# Side-chain swaps in a nanobody against inhibitor of trypsin and Hageman factor

The target was the inhibitor of trypsin and Hageman factor.

Target sequence: MSSECQGKSSWPELLGVSGATAVAIIERENPLVTAIIVPPGSSVIFDFCCDRVWVYVDNNGNVDRVPRIG

Starting nanobody sequence: ELQLVESGGGLVQAGGSLTVSCAASGFTDGINLMGWSRQAPGKERELVAAISDKGETFYADTVKGRFTISRDNAKNTLYLQMNSLKPEDTAMYYCAALVIYKKNGTYKASVYWGQGTQVTVSG

All structures and binding effects described here were predicted by computation and should not be taken as experimental results.

## Y107N

Y107N, in the binder's CDR3, was predicted to be binding-neutral. Y107 had rested against target T34 and I36 while its backbone hydrogen-bonded to that of target I37. Asparagine lost T34 but kept the rest, suggesting that the aromatic ring was dispensable. The starting sequence remained the incumbent, the running best on which each new design was built and against which it was judged.

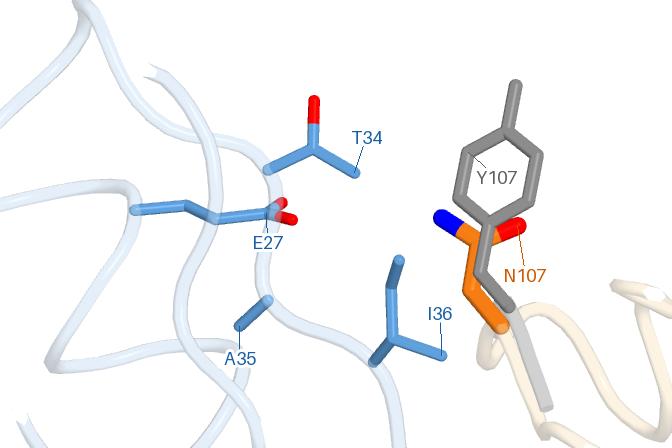
Y107N beside target E27, T34, A35 and I36, with the old side chain gray, the new one orange and target residues blue. Dashes in these pictures mark polar contacts in a single prediction; the text counts only contacts that most of the models share.

## Y107S

The Y107S variant was expected to leave the binder just as able to bind the target. Serine also gave up target T34 while keeping the I36 contact and the backbone bond to I37. Such main-chain pairing requires no particular side chain, which may explain the tolerance. The incumbent stayed.

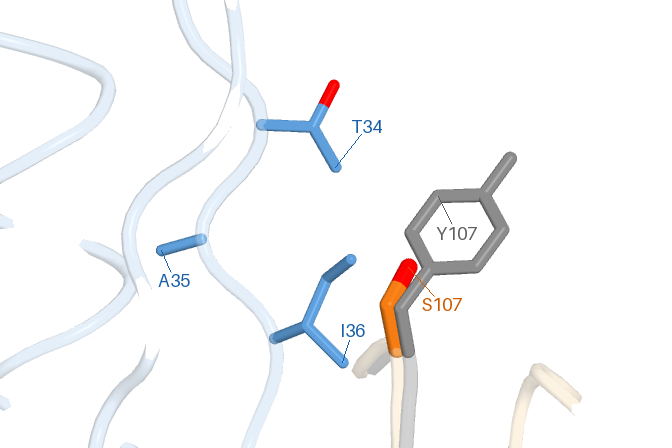
Y107S beside target T34, A35 and I36.

## Y107A

Applied to the incumbent, Y107A was predicted to be neutral for binding. Even alanine reached target I36 and preserved the backbone bond to I37. Contact with target T34 disappeared, while binder T106 picked up target V23. The swap was not kept.

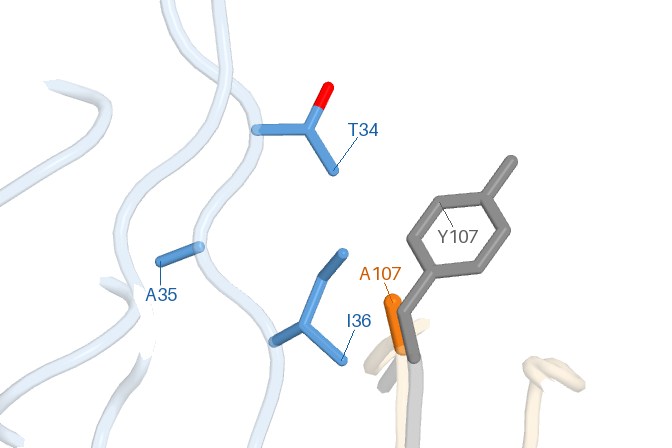
Y107A with target T34, A35 and I36.

## Y107L and K108I

Here Y107L and K108I together raised predicted binding. L107 behaved like the earlier replacements, holding target I36 and the I37 backbone but losing T34. Next door in CDR3, K108 had lain against target I37, whereas I108 met target P39.

A branched hydrocarbon plausibly suited the nonpolar proline ring, although neither swap was tested alone. Both were carried forward in the new incumbent.

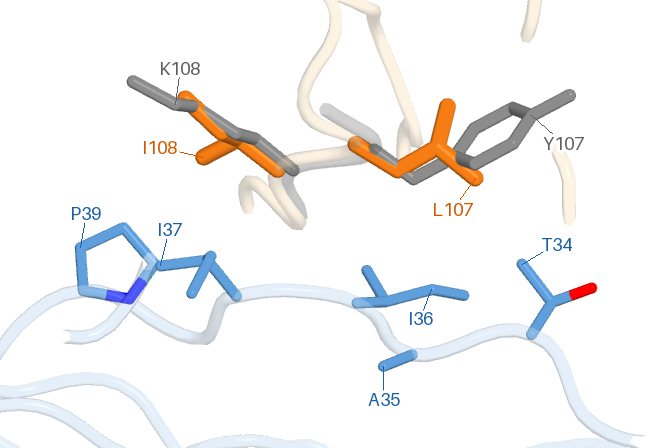
Y107L and K108I along target T34, A35, I36, I37 and P39.

## E56D and Y101W

The next design modeled E56D with Y101W, and the pair appeared to leave binding unaffected. Neither binder position, 56 in CDR2 or 101 in CDR3, touched the target consistently before or after. Binder T106 lost a contact with target I37 at no evident cost. The incumbent was unchanged.

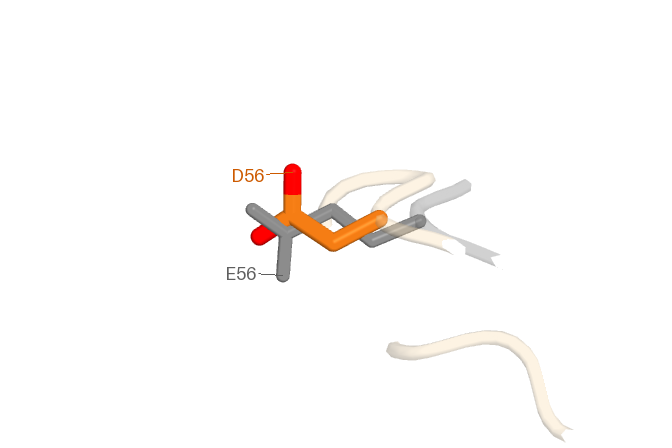
E56D, with no target residue near enough to be drawn.

## L33H and L107V

L33H with L107V was a predicted loss for binding. In CDR1, L33 had touched target F46 and D47. Histidine stayed against D47 and hydrogen-bonded to it, but let go of F46. V107 preserved leucine's contacts with target I36 and I37.

Losing F46 may have outweighed the new bond, though a cost from valine could not be excluded. Both swaps were dropped.

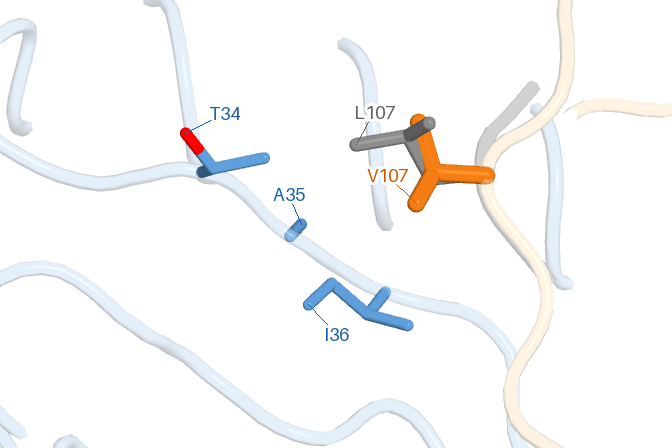
L107V beside target T34, A35 and I36.

## L98D and L107G

The variant carrying L98D and L107G was predicted to be far less able to bind, and it could not be placed reliably on the target. In the incumbent, CDR3 residue L98 lay against target F46 and W54, and L107 against target I36.

Burying a carboxylate among aromatic rings is generally costly, and glycine can loosen a paired strand. Either could have contributed, and neither was kept.

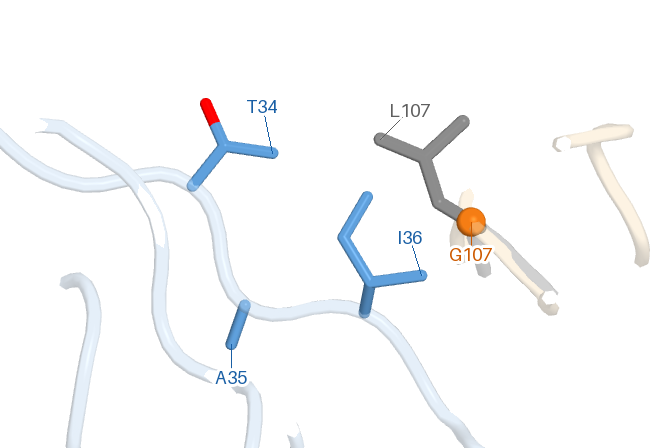
L107G with target T34, A35 and I36.

## I108T

In this binder, I108T was computed to be neutral for binding. Threonine retained isoleucine's contact with target P39 and added I37, while binder V111 gained target F46. Both side chains branch at the beta carbon, so their similar shape may have mattered more than their different polarity. The incumbent kept I108.

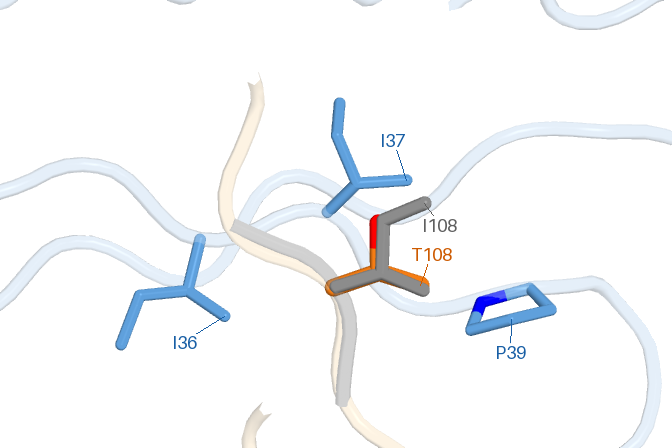
I108T near target I36, I37 and P39.

## I100D

Here I100D lowered predicted binding. In CDR3, I100 had leaned on target I36, which aspartate only grazed. A short, charged side chain was probably a poor partner for that hydrocarbon surface. A new contact between binder I108 and target I37 did not make up the difference, and the incumbent stood.

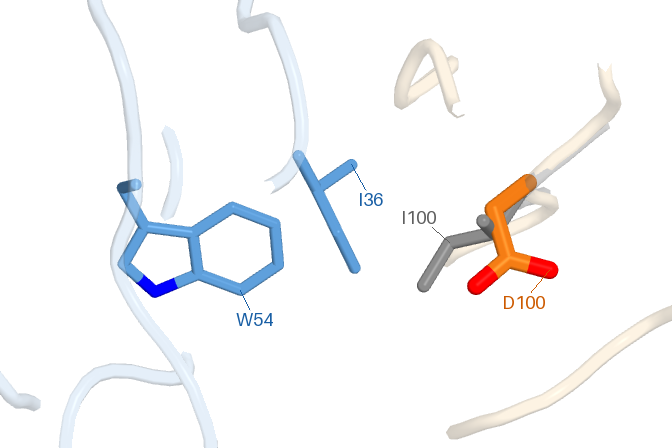
I100D near target I36 and W54.

## L98Y

When L98Y was modeled, it appeared to impair binding. Leucine's contacts with target F46 and W54 gave way to contacts with S43 and V44, including a hydrogen bond to the S43 backbone. Binder I100 gained target W54.

These additions apparently could not replace leucine's fit against the aromatic rings, a reminder that a new hydrogen bond need not improve a design. L98 stayed.

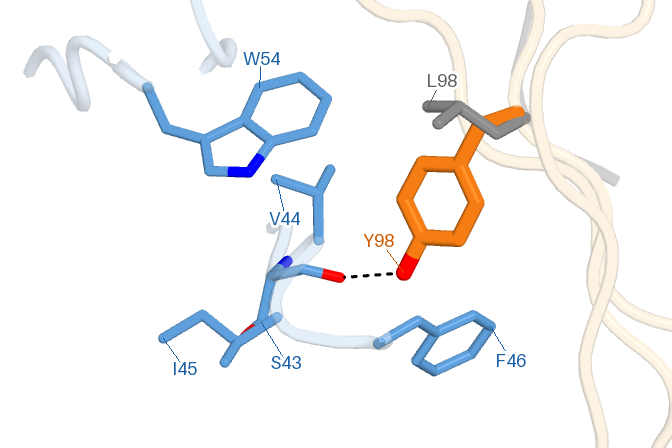
L98Y among target S43, V44, I45, F46 and W54.

## L98W

L98W was a loss for predicted binding. Tryptophan hydrogen-bonded to target S43 and lay against V44 and I45, but lacked leucine's contacts with F46 and W54. Elsewhere, binder L33 gained target I45 and binder I100 gained target W54.

Like tyrosine, tryptophan seemed too bulky to sit where leucine had. The incumbent was retained.

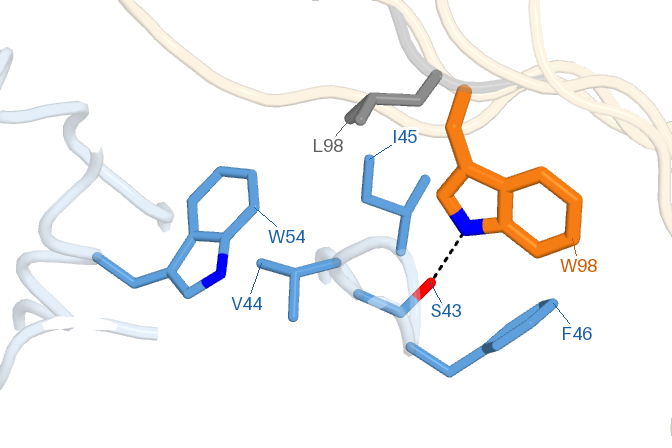
L98W among target S43, V44, I45, F46 and W54.

## A109Y

The A109Y variant was expected to leave the binder much less able to bind, and no dependable bound structure emerged. In CDR3, A109 had paired its backbone with that of target I37. A rigid ring may not have fitted so close to the target strand, but there were no new contacts against which to check that idea. The swap was discarded.

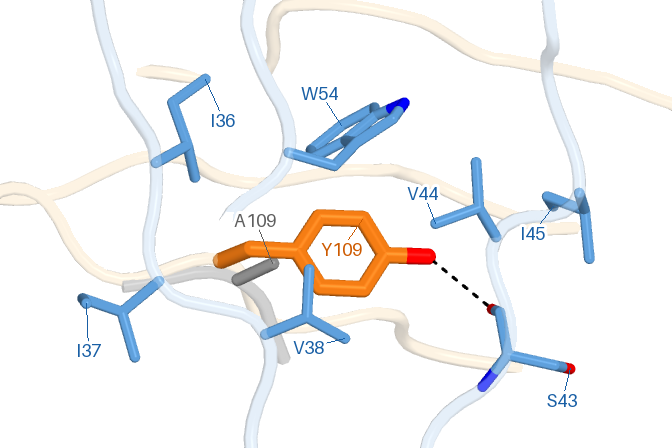
A109Y with target I36, I37, V38, S43, V44, I45 and W54.

## F58Y and A109M

Applied together, F58Y and A109M were predicted to be neutral for binding. In CDR2, F58 had only brushed target F46, whereas tyrosine rested on target D47. M109 kept the backbone bond to target I37 and reached I36, V38, P39 and W54. Binder I108 also gained target I37.

Position 109 could thus hold a larger residue, perhaps because methionine bends where tyrosine cannot. The extra contacts brought no clear net benefit, so the incumbent remained.

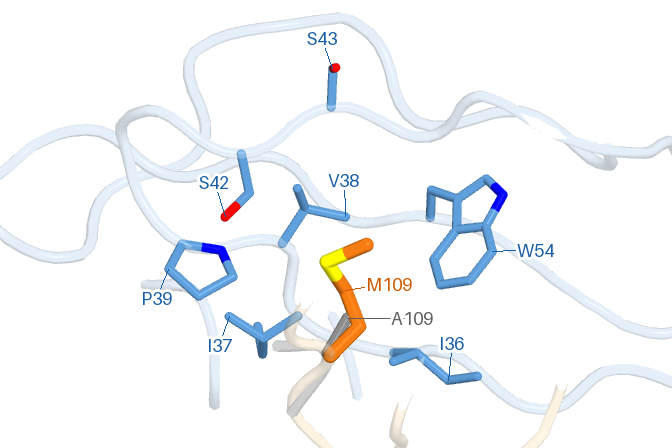
A109M among target I36, I37, V38, P39, S42, S43 and W54.

## L33H and F58L

Here L33H and F58L kept predicted binding steady. H33 hydrogen-bonded to target D47 and this time preserved leucine's contacts with both F46 and D47. L58 skimmed target F46, as phenylalanine had, and also D47.

Histidine was therefore tolerable in this setting, hinting that its earlier loss involved the missing F46 contact or the accompanying L107V. Neither swap was adopted.

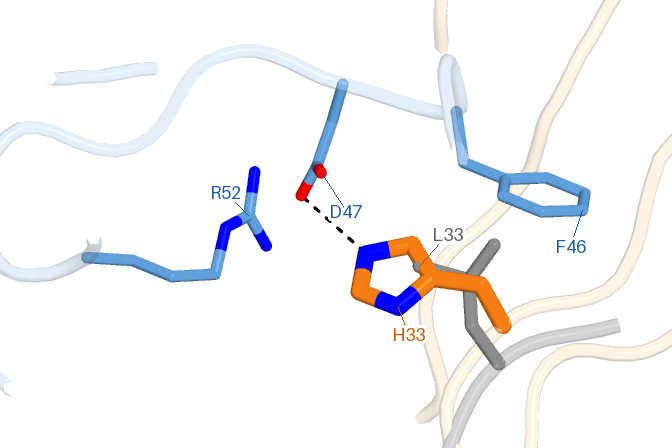
L33H near target F46, D47 and R52.

## L33R

The swap modeled in this case was L33R, and it appeared to enhance binding. Arginine maintained leucine's contacts with target F46 and D47 and added a salt bridge to D47.

Its hydrocarbon stem probably stood in for leucine while its positive tip paired with the acid, apparently outweighing any repulsion from nearby target R52. This design became the incumbent, carrying R33, L107 and I108.

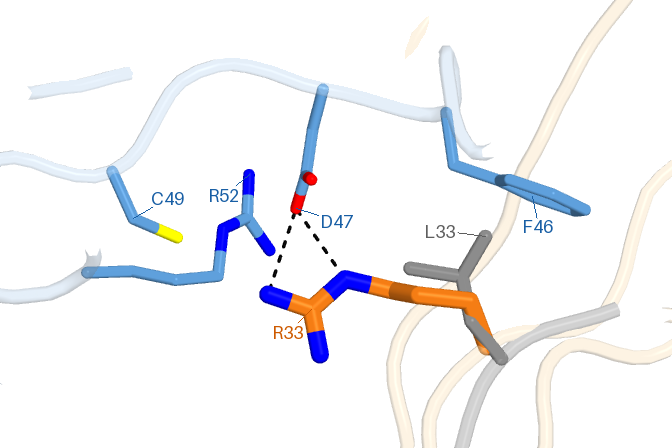
L33R near target F46, D47, C49 and R52.

## R33Y and L98P

R33Y with L98P was a large predicted loss for binding. Y33 touched target I45 and D47, traded the D47 salt bridge for a hydrogen bond and lost F46. L98 had contacted target V44, F46 and W54 in this incumbent, but proline scarcely reached S43. Binder I100, A109 and V111 gained target W54, V38 and S42, respectively.

Withdrawal of both swapped positions from target F46 was a likely cause, and proline may also have distorted CDR3. The incumbent held.

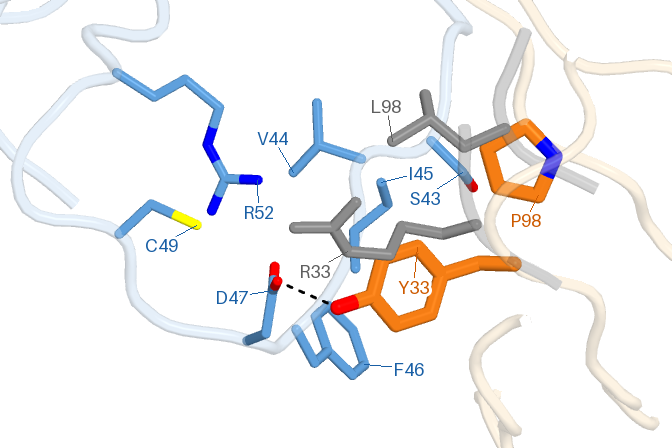
R33Y and L98P with target S43, V44, I45, F46, D47, C49 and R52.

## F58N and L107Y

The variant combining F58N and L107Y was predicted to be better able to bind. Where F58 had made only glancing contact with target F46, asparagine hydrogen-bonded to that residue's backbone and settled against D47. Y107, the starting residue, recovered target T34 while keeping I36 and the backbone bond to I37.

The earlier tolerance at binder position 107 made N58 a plausible source of the gain, but no design isolated it. Both swaps entered the incumbent.

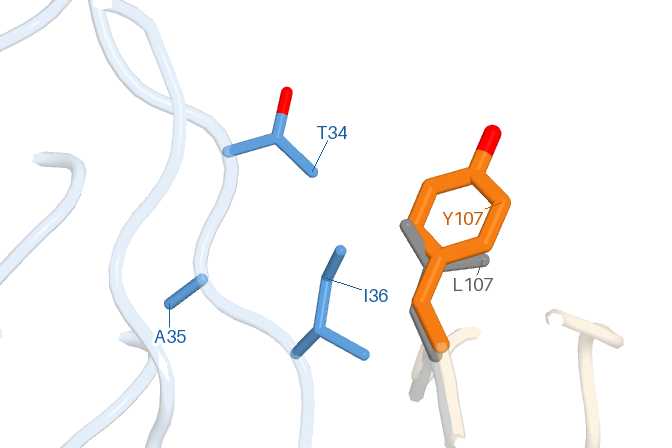
L107Y beside target T34, A35 and I36.

## L33R, F58N and K108I combined

This last incumbent was the best design overall. With position 107 back to tyrosine, it differed from the start by L33R, F58N and K108I. It was predicted to bind far better than the starting nanobody, and its interface was modeled with confidence.

Final sequence: ELQLVESGGGLVQAGGSLTVSCAASGFTDGINRMGWSRQAPGKERELVAAISDKGETNYADTVKGRFTISRDNAKNTLYLQMNSLKPEDTAMYYCAALVIYKKNGTYIASVYWGQGTQVTVSG

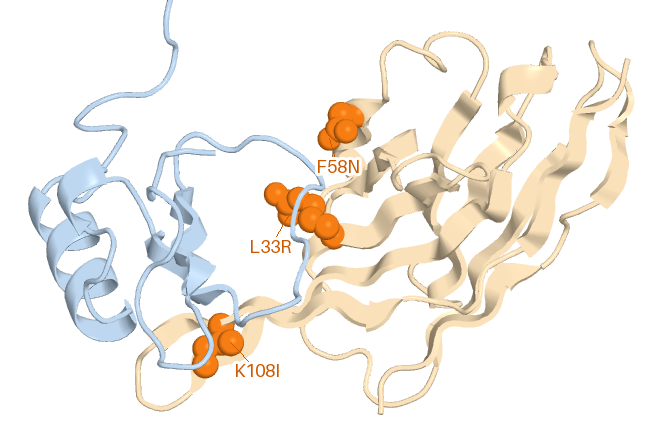
The whole final complex, with the target pale blue, the binder pale orange and side chains that differ from the start as orange spheres.

## What the predictions favored for this target

The predictions favored a nonpolar cradle around target F46, formed by binder L47, A50, A96, L98 and V111, with R33 alongside. Leucine at 98, which also met target V44 and W54, did better than either aromatic replacement. Near target D47, the preferred binder residues were arginine at 33, for its salt bridge, and, less certainly, a small hydrogen-bonding asparagine at 58.

They also favored backbone pairing of binder positions 107 and 109 with target I37, flanked by hydrophobic I100 on target I36 and a beta-branched residue at 108 on target P39. Binder position 107 accepted varied side chains, while 109 accepted alanine or, in a paired swap, flexible methionine.

The swaps to avoid, according to the models, were aromatic rings at binder position 98, aspartate at 100 and tyrosine at 109. Aspartate or proline at 98, glycine or valine at 107 and tyrosine at 33 were also suspect, though each appeared only alongside another swap. New polar bonds accompanied predicted gains only when the nonpolar contacts with target F46 were preserved.